# A nanobody against a sulfatase-modifying factor enzyme-like domain

The target is a sulfatase-modifying factor enzyme-like domain-containing protein from a Nitrospinota bacterium. The binding site consists mostly of loops, with contributions from strands and a helix.

Target sequence: MKLDAWIRLSAAALILAGGAASAAESKLDRKPVSAAEFWAYRRAGKSPPDTPKPPSAKDPAVNLTWHQANGFCASKHKRLPSVQEWIAACQARTIRFPWWIWEWTSTDAGKRGAGFKTLCGPGPVTCGCTHSYHTTWANQVKGFRCARSRPSVRLGLPPTPPQPQ

Starting nanobody: QVQLQESGGGLVQPGGSLRLSCAASGSLFGVVSRGWYRQAPGKQREQVATIYPGGYLRYADSVKGRFTISRDNAKNTVYLQMNSLKPEDTAVYYCNALNDNDERPSYDSWGQGTQVTVSS

In silico complex, binder last:
Amino acid sequence: MKLDAWIRLSAAALILAGGAASAAESKLDRKPVSAAEFWAYRRAGKSPPDTPKPPSAKDPAVNLTWHQANGFCASKHKRLPSVQEWIAACQARTIRFPWWIWEWTSTDAGKRGAGFKTLCGPGPVTCGCTHSYHTTWANQVKGFRCARSRPSVRLGLPPTPPQPQ
Amino acid sequence: QVQLQESGGGLVQPGGSLRLSCAASGSLFGVVSRGWYRQAPGKQREQVATIYPGGYLRYADSVKGRFTISRDNAKNTVYLQMNSLKPEDTAVYYCNALNDNDERPSYDSWGQGTQVTVSS
Repeated sequence: MKLDAWIRLSAAALILAGGAASAAESKLDRKPVSAAEFWAYRRAGKSPPDTPKPPSAKDPAVNLTWHQANGFCASKHKRLPSVQEWIAACQARTIRFPWWIWEWTSTDAGKRGAGFKTLCGPGPVTCGCTHSYHTTWANQVKGFRCARSRPSVRLGLPPTPPQPQ
Repeated sequence: QVQLQESGGGLVQPGGSLRLSCAASGSLFGVVSRGWYRQAPGKQREQVATIYPGGYLRYADSVKGRFTISRDNAKNTVYLQMNSLKPEDTAVYYCNALNDNDERPSYDSWGQGTQVTVSS
């Protein structure tokens, strides 16, 4: 299967429109959010007392719900990635994967109904995103990474090129 | 549903070795990790070592280089080889299996625990 035709069409449109492909390539954090980063964020809300201690502070944060992952990213002026963004970054090898975690996305899990989101990975095994999970559930093999929001005009960056309406 | 039974705990001097075993019976369908946790009196239960399908391993920093997790698929058994034991390794050791699928919340299966005591 070739992505070239779709990539070339998207790249051509993006080049003419000022590089949405460049912005997509730079949007995802290179690593999942670490246990140390997440627990520092959660100190105001404290971790549940009976949650097992993670094996290392540098390991990906796990045992967290979609809402906690989303809240963390928002607190950093970021967001959860979409399935499409995660797949593209995985296939381009521009991001790193801890083994055997699935990563929360912002993408609804369609037929599962309200309250389910799609997860991607585990990255070393697949760039696929076929797993789904309820936003209030958590376990020791589900983590996340953030993606940067679009640049704001307040930062003096060029605005996103106009799109046809 | 998987059932787990630990064995191999005991009393050992500092610097000694023990090998823990965790035999599984019942179905391993849906199990996405197997591993070892420990809990010392007055402390949180902590993850010690975990094995995932495909041989990916994670260790707590406090045991890296001293402990080795392994499995014997024919016996459905996971082992923890503990070398260079220290008094701070004293705890009840529990084996664990995490069951995870899309249809319901995940759940852990736990063994009953086996005591490891390292005393000078």

Residues are numbered sequentially along each chain, not by an antibody scheme. All structures and changes in binding here come from computation, not experiment.

Initially, the nanobody's framework lies along the target's proline-rich loop around P52–P55. CDR2 faces the target's W99 and W100, while CDR3 reaches its H131–Y133 strand and W137–K142 loop. Each design mutates the binder and is compared with the running best, at first the starting nanobody.

## CDR2 and the target's tryptophans

The R58→A mutant should bind the target less avidly than the running best. R58, in CDR2, forms a salt bridge with the target's D59, and alanine has neither the charge nor the reach to replace it. The mutant has no reliable modelled pose, so the value of that bridge is an inference.

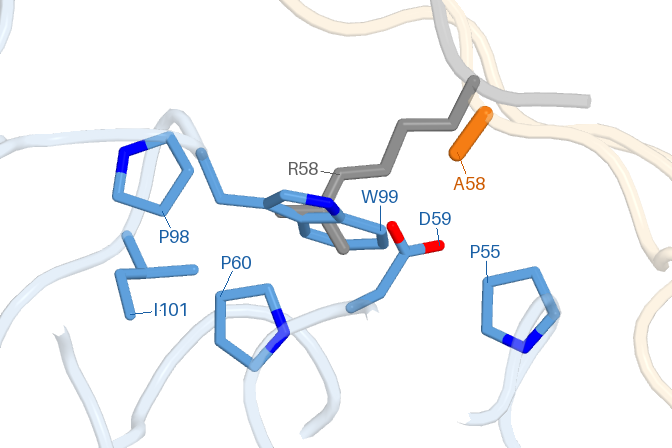
R58→A near the target's P55, D59 and W99, with the old side chain gray, the new one orange and target residues blue. Dashes in these pictures mark polar contacts in a single prediction; the discussion ignores those that don't recur across predictions.

The Y52→W + P53→H substitution is predicted to reduce affinity for the target sharply. Both original CDR2 residues rest against the target's W100, and Y52 also meets its V141. With two larger rings, no dependable pose emerges. Crowding is plausible, but neither mutation can be singled out.

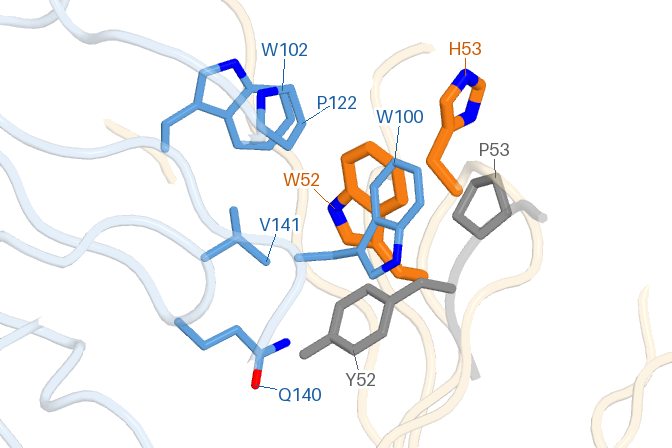
Y52→W + P53→H beside the target's W100, W102 and V141.

## CDR3 along the target's W137–K142 loop

P105→Q yields a binder that, compared to the running best, is expected to grip the target more firmly. Proline and glutamine both lie against the target's W137, so the contacts do not explain the gain; releasing proline's backbone constraint may help CDR3 settle. This design becomes the running best.

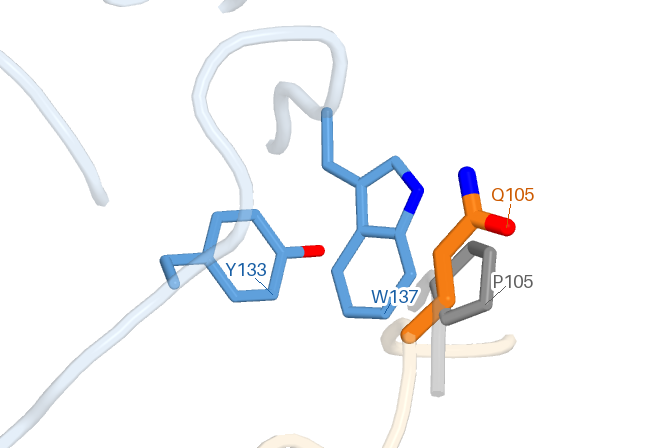
P105→Q with the target's Y133 and W137.

The L98→T variant's predicted affinity seems about the same as that of the running best. Leucine contacts the target's N139, Q140 and V141. Threonine keeps only Q140 but hydrogen-bonds to it, and the binder's D100, S106 and W110 gain contacts. These additions may offset the lost nonpolar surface. L98 stays.

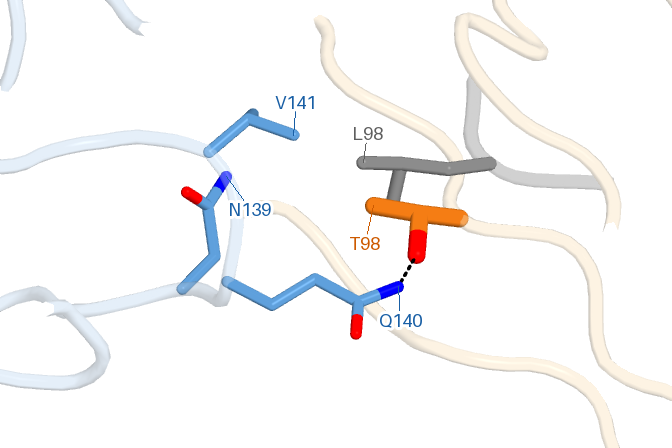
L98→T against the target's N139, Q140 and V141.

The D108→N mutant should bind the target more avidly than the running best. Aspartate only grazes the target's Q140, whereas asparagine hydrogen-bonds to it. An amide can donate as well as accept hydrogen bonds, and costs less to shield from water, which may suit this neutral partner. The binder's D100 and D102 also gain bonds to the target's H131, and its V32 meets the target's W102. N108 is carried forward.

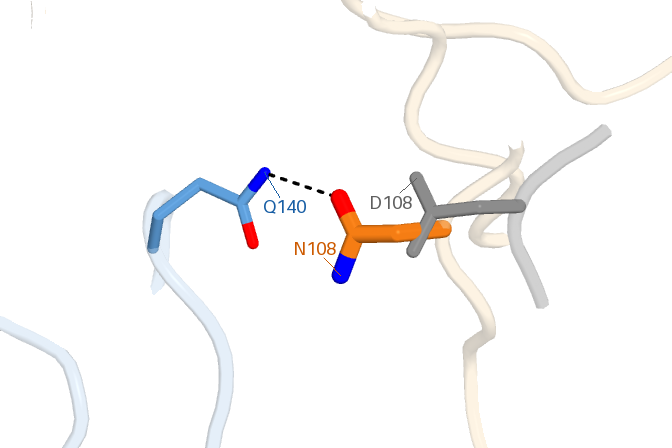
D108→N next to the target's Q140.

The L98→Y substitution greatly reduces predicted affinity for the target. Tyrosine touches the same target residues as leucine, but the whole pose shifts. CDR3 gains salt bridges to the target's R112 and K142, while the binder's V32, Y37 and Q44 lose contacts. The bulky ring probably forces the nanobody into a poorer position.

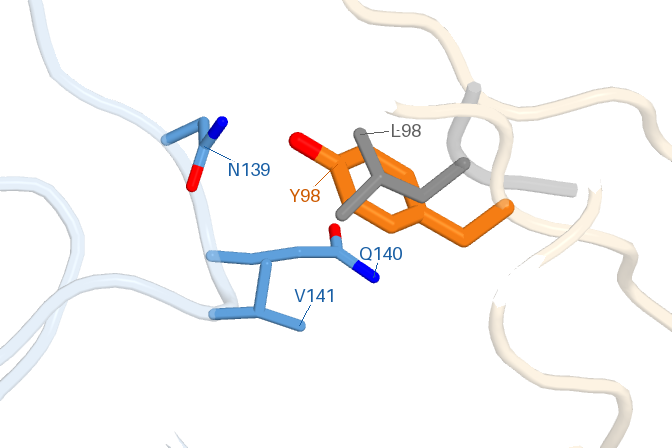
L98→Y against the target's N139, Q140 and V141.

F29→S + Q105→P yields a binder expected to grip the target far less firmly than the running best. Position 29, in CDR1, has no stable target contact either way, and proline still meets the target's W137. Yet framework residues Q44 and Q47 lose contacts with the proline-rich loop. Undoing the helpful glutamine probably contributes, though F29→S may also disturb CDR1.

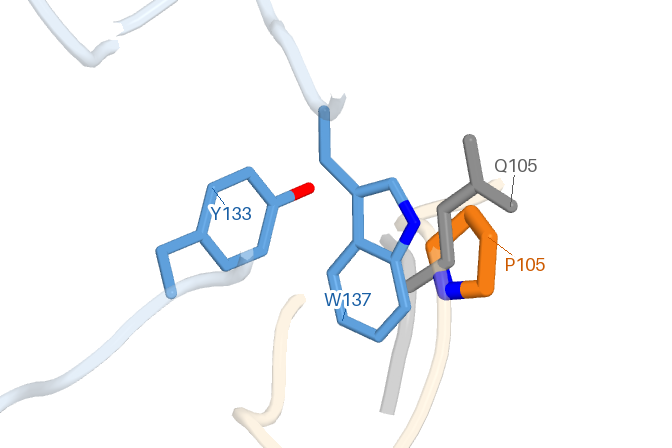
Q105→P with the target's Y133 and W137.

## Charged and aromatic contacts across the CDRs

The R58→M + D100→N variant's computed affinity appears much lower than that of the running best. Methionine keeps contact with the target's W99 but loses its P55 and the salt bridge to D59. In CDR3, asparagine reduces the salt bridge with the target's K142 to a hydrogen bond and gives up bonds to its H131 and N139. The lost charge pairs are a likely cause, but their shares cannot be separated.

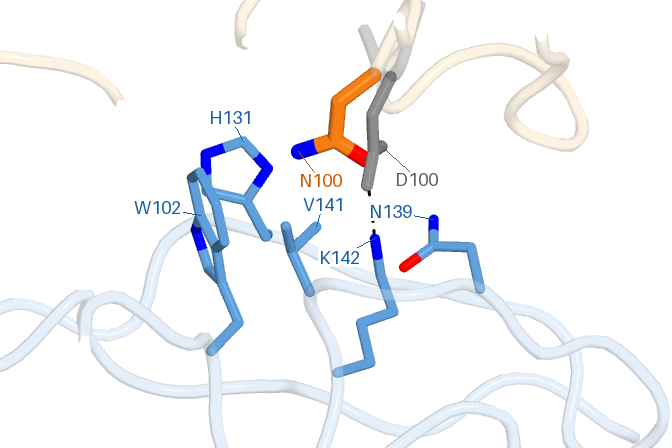
D100→N near the target's H131, N139 and K142.

The Y52→I mutant should bind the target less avidly than the running best. Here tyrosine spans the target's W99, W100 and V141, while isoleucine reaches only W100. The framework's Y37 and Q44 lose contacts, although R58 and D61 of the binder gain some. A flat ring of tyrosine's size seems to fit this patch better.

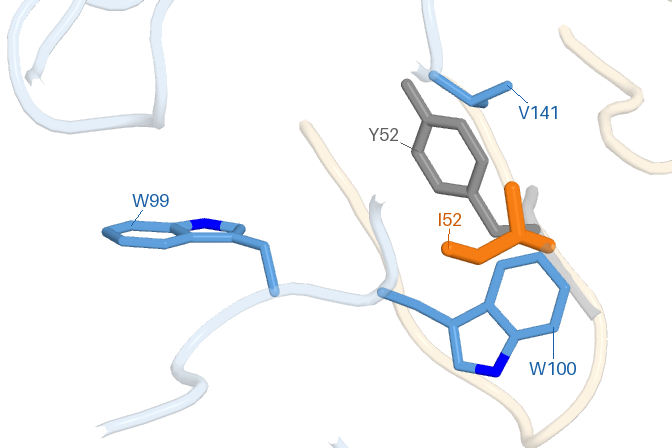
Y52→I beside the target's W99, W100 and V141.

The V32→I + N101→P substitution is predicted to enhance affinity for the target. In CDR1, isoleucine keeps valine's contacts with the target's W100 and W102 and extends to its V141. Position 101 only brushes the target's H131 before and after, but nearby binder E103 gains a salt bridge to the target's R112 and a backbone bond to S132, as D100 and D102 give up hydrogen bonds. Fuller packing, a stiffer CDR3 or both could be responsible. Both mutations enter the running best.

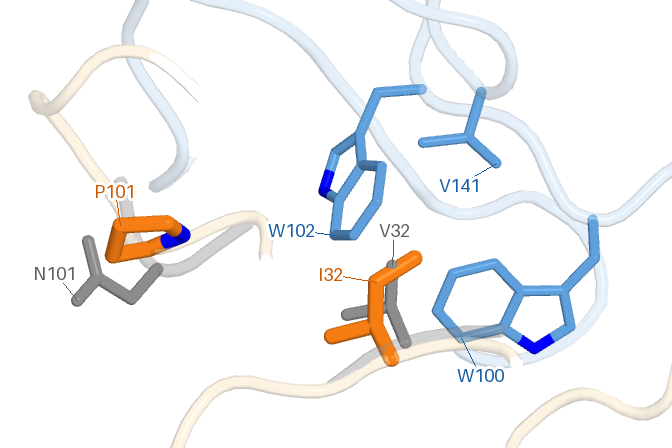
V32→I + N101→P, with the target's W100, W102 and V141.

Y56→K yields a binder predicted to grip the target less firmly than the running best. This CDR2 tyrosine lies against the target's W100 and P124; lysine meets W99 instead. The binder's I32 and P53 also lose the target's W100, suggesting that the aromatic ring helps hold this cluster together.

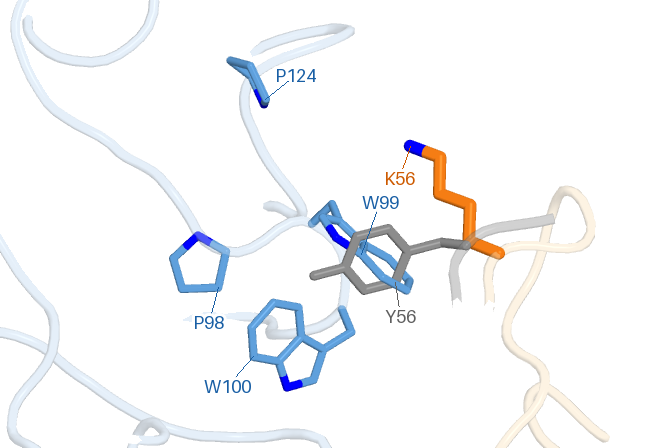
Y56→K near the target's W99, W100 and P124.

The L98→F + S106→K variant's predicted affinity looks far lower than that of the running best. No convincing pose is found. L98 normally sits on the target's Q140 and V141, and S106 hydrogen-bonds to its Y133 and N139. Phenylalanine may crowd the site as tyrosine seemed to, and lysine is too long to mimic serine, but either could be responsible.

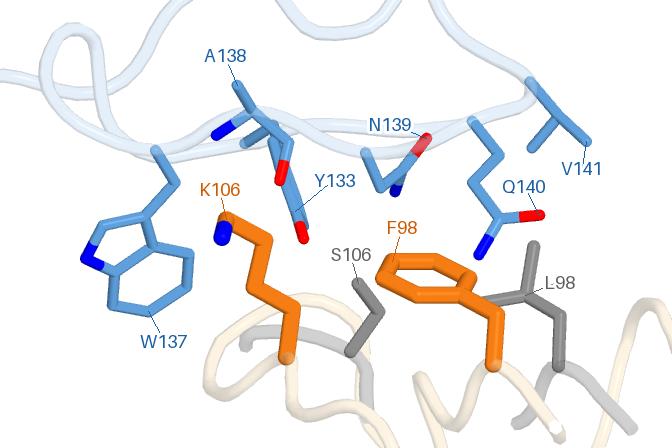
L98→F + S106→K near the target's Y133, N139, Q140 and V141.

## Around CDR3's acidic residues and the edge of CDR2

The G54→S + D100→E mutant should bind the target less avidly than the running best. Position 54, in CDR2, makes no lasting target contact in either form. Glutamate retains the bonds to the target's N139 and K142 and adds contacts with H131 and Y133, but the binder's I32 loses the target's W100 and V141. This pair alone cannot show which mutation matters.

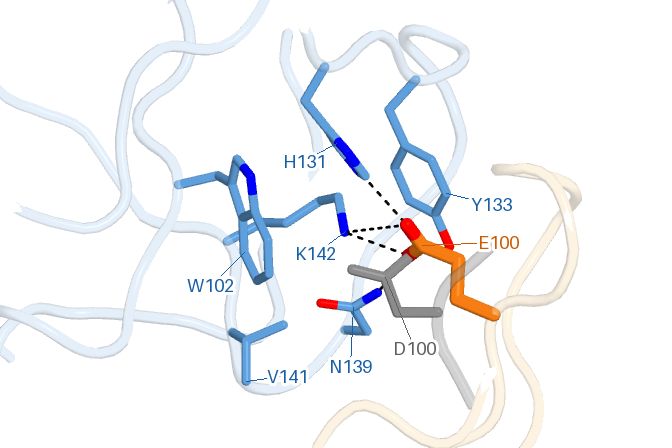
D100→E near the target's H131, Y133, N139 and K142.

The D100→E substitution by itself reduces predicted affinity for the target. Glutamate makes the same added contacts, and the binder's I32 again loses the target's W100 and V141. G54→S is therefore not needed for a decline. The longer acid probably secures its own contacts at the expense of packing elsewhere.

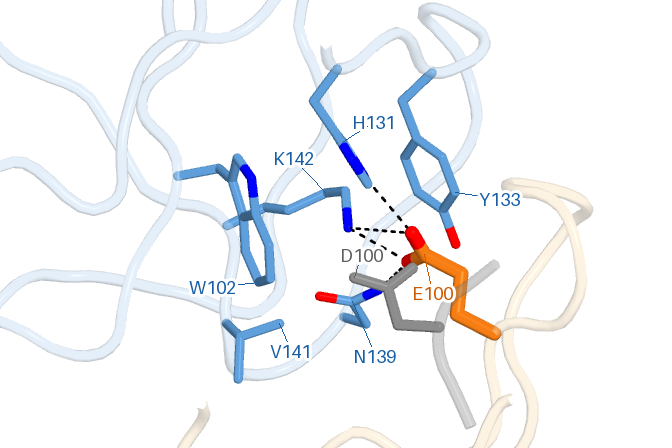
D100→E alone, with the target's H131, Y133, N139 and K142.

Y56→L yields a binder expected to grip the target less firmly than the running best. Leucine keeps the target's W100 but misses P124, and the binder's R58 trades the target's P55 for W99. Since lysine also misses P124, the ring's breadth seems to matter beyond simple hydrophobicity.

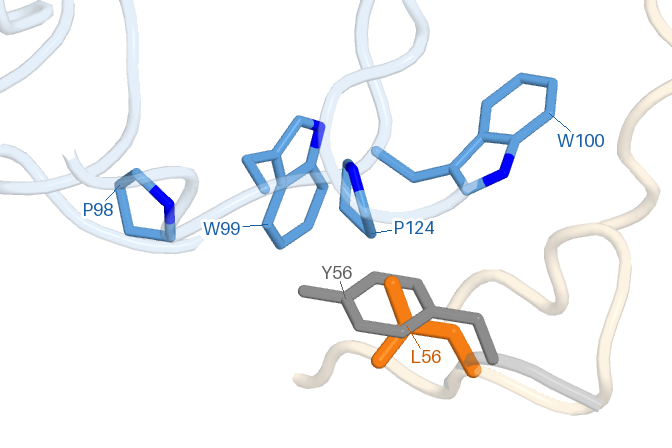
Y56→L near the target's W99, W100 and P124.

The N99→F variant's modelled affinity appears much lower than that of the running best. Neither side chain holds a steady contact with the target, so any explanation is indirect. The binder's E103 loses its backbone bond to the target's S132, and framework contacts with the proline-rich loop drop away. Asparagine may help shape CDR3.

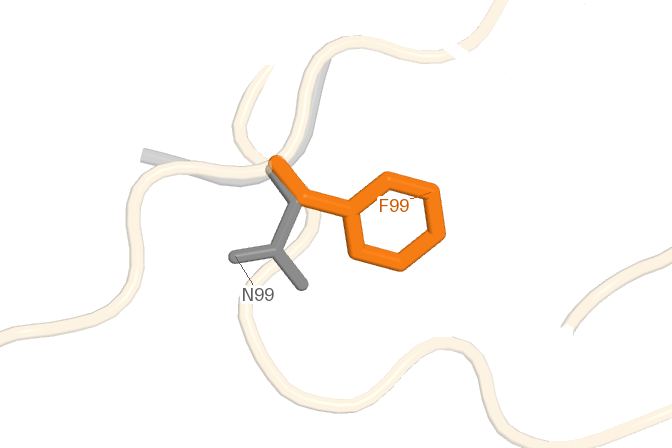
N99→F, with no target residue close enough to be drawn.

The L57→A + D100→E mutant should bind the target far less avidly than the running best. Glutamate repeats its earlier contacts, with the same losses at the binder's I32. Position 57 stays clear of regular target contact, yet the decline exceeds that of D100→E alone, suggesting that leucine supports CDR2 from within the nanobody.

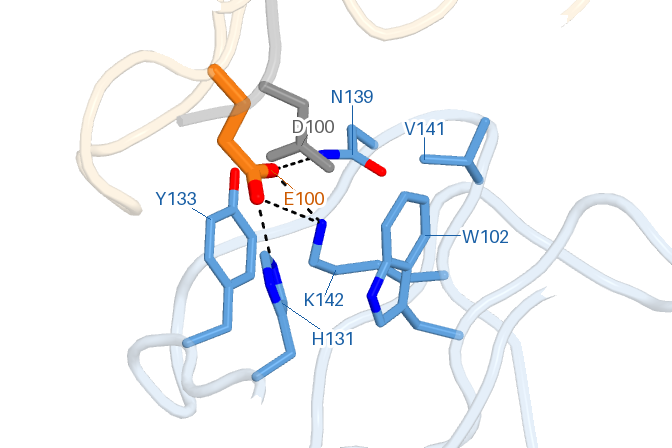
D100→E near the target's H131, Y133, N139 and K142.

The L98→N + E103→G substitution is predicted to reduce affinity for the target severely. The pose becomes too uncertain to read. Glycine removes the side chain that pairs with the target's R112 and hydrogen-bonds to S132, while asparagine replaces the leucine facing Q140 and V141. Threonine is tolerated at 98, so polarity alone is an unlikely explanation, but neither mutation is isolated.

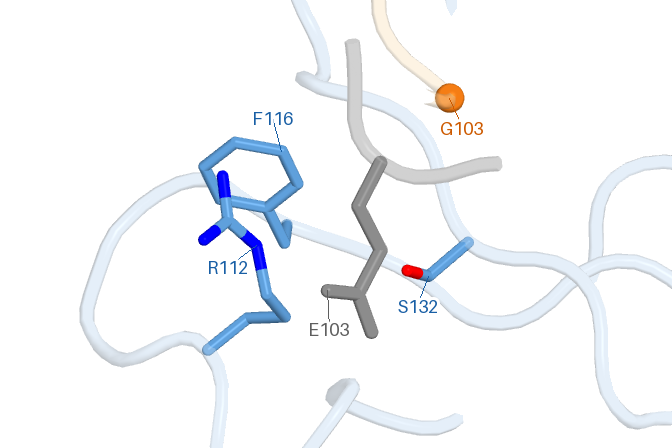
E103→G, laid onto the earlier design's pose, near the target's R112, F116 and S132.

## What the target wants from a binder

The best design overall carries V32→I + N101→P + P105→Q + D108→N. Its interface is modelled with confidence, and it is predicted to bind far more strongly than the starting nanobody.

Its sequence: QVQLQESGGGLVQPGGSLRLSCAASGSLFGVISRGWYRQAPGKQREQVATIYPGGYLRYADSVKGRFTISRDNAKNTVYLQMNSLKPEDTAVYYCNALNDPDERQSYNSWGQGTQVTVSS

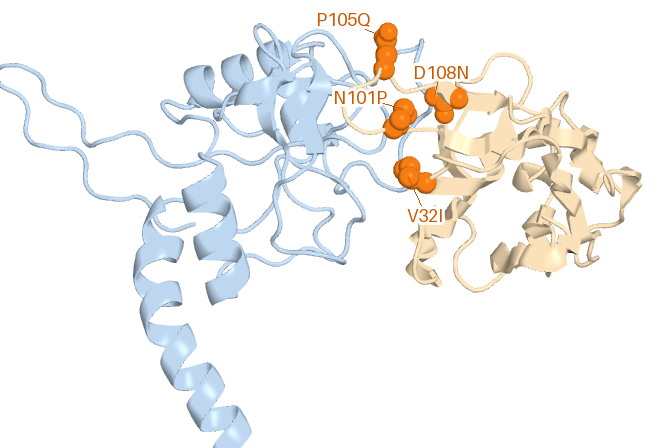
The final complex, with the target pale blue, the binder pale orange and side chains that differ from the start as orange spheres.

Around the target's W100, the predictions favor tyrosines at binder positions 52 and 56, alongside P53 and the nonpolar I32, which is tested only together with P101. Framework residues Y37, Q44, R45 and Q47 line the target's proline-rich loop. They are never mutated, but their contacts often slip in designs predicted to be weaker.

The favored design pairs binder R58, D100 and E103 with the target's D59, K142 and R112 respectively, and the shorter acid is preferred at 100. Elsewhere in CDR3, the predictions favor leucine or threonine at 98, glutamine at 105 against the target's W137, and asparagine at 108 facing its Q140. Binder S106 supplies short-range hydrogen bonds to the target's Y133 and N139.

The predictions argue against aromatic bulk at binder positions 98 and 99, replacing the CDR2 tyrosines, and removing the charge pairs. They also counsel care with residues that make no steady target contact, such as N99 and probably L57, which may hold the binding loops in shape.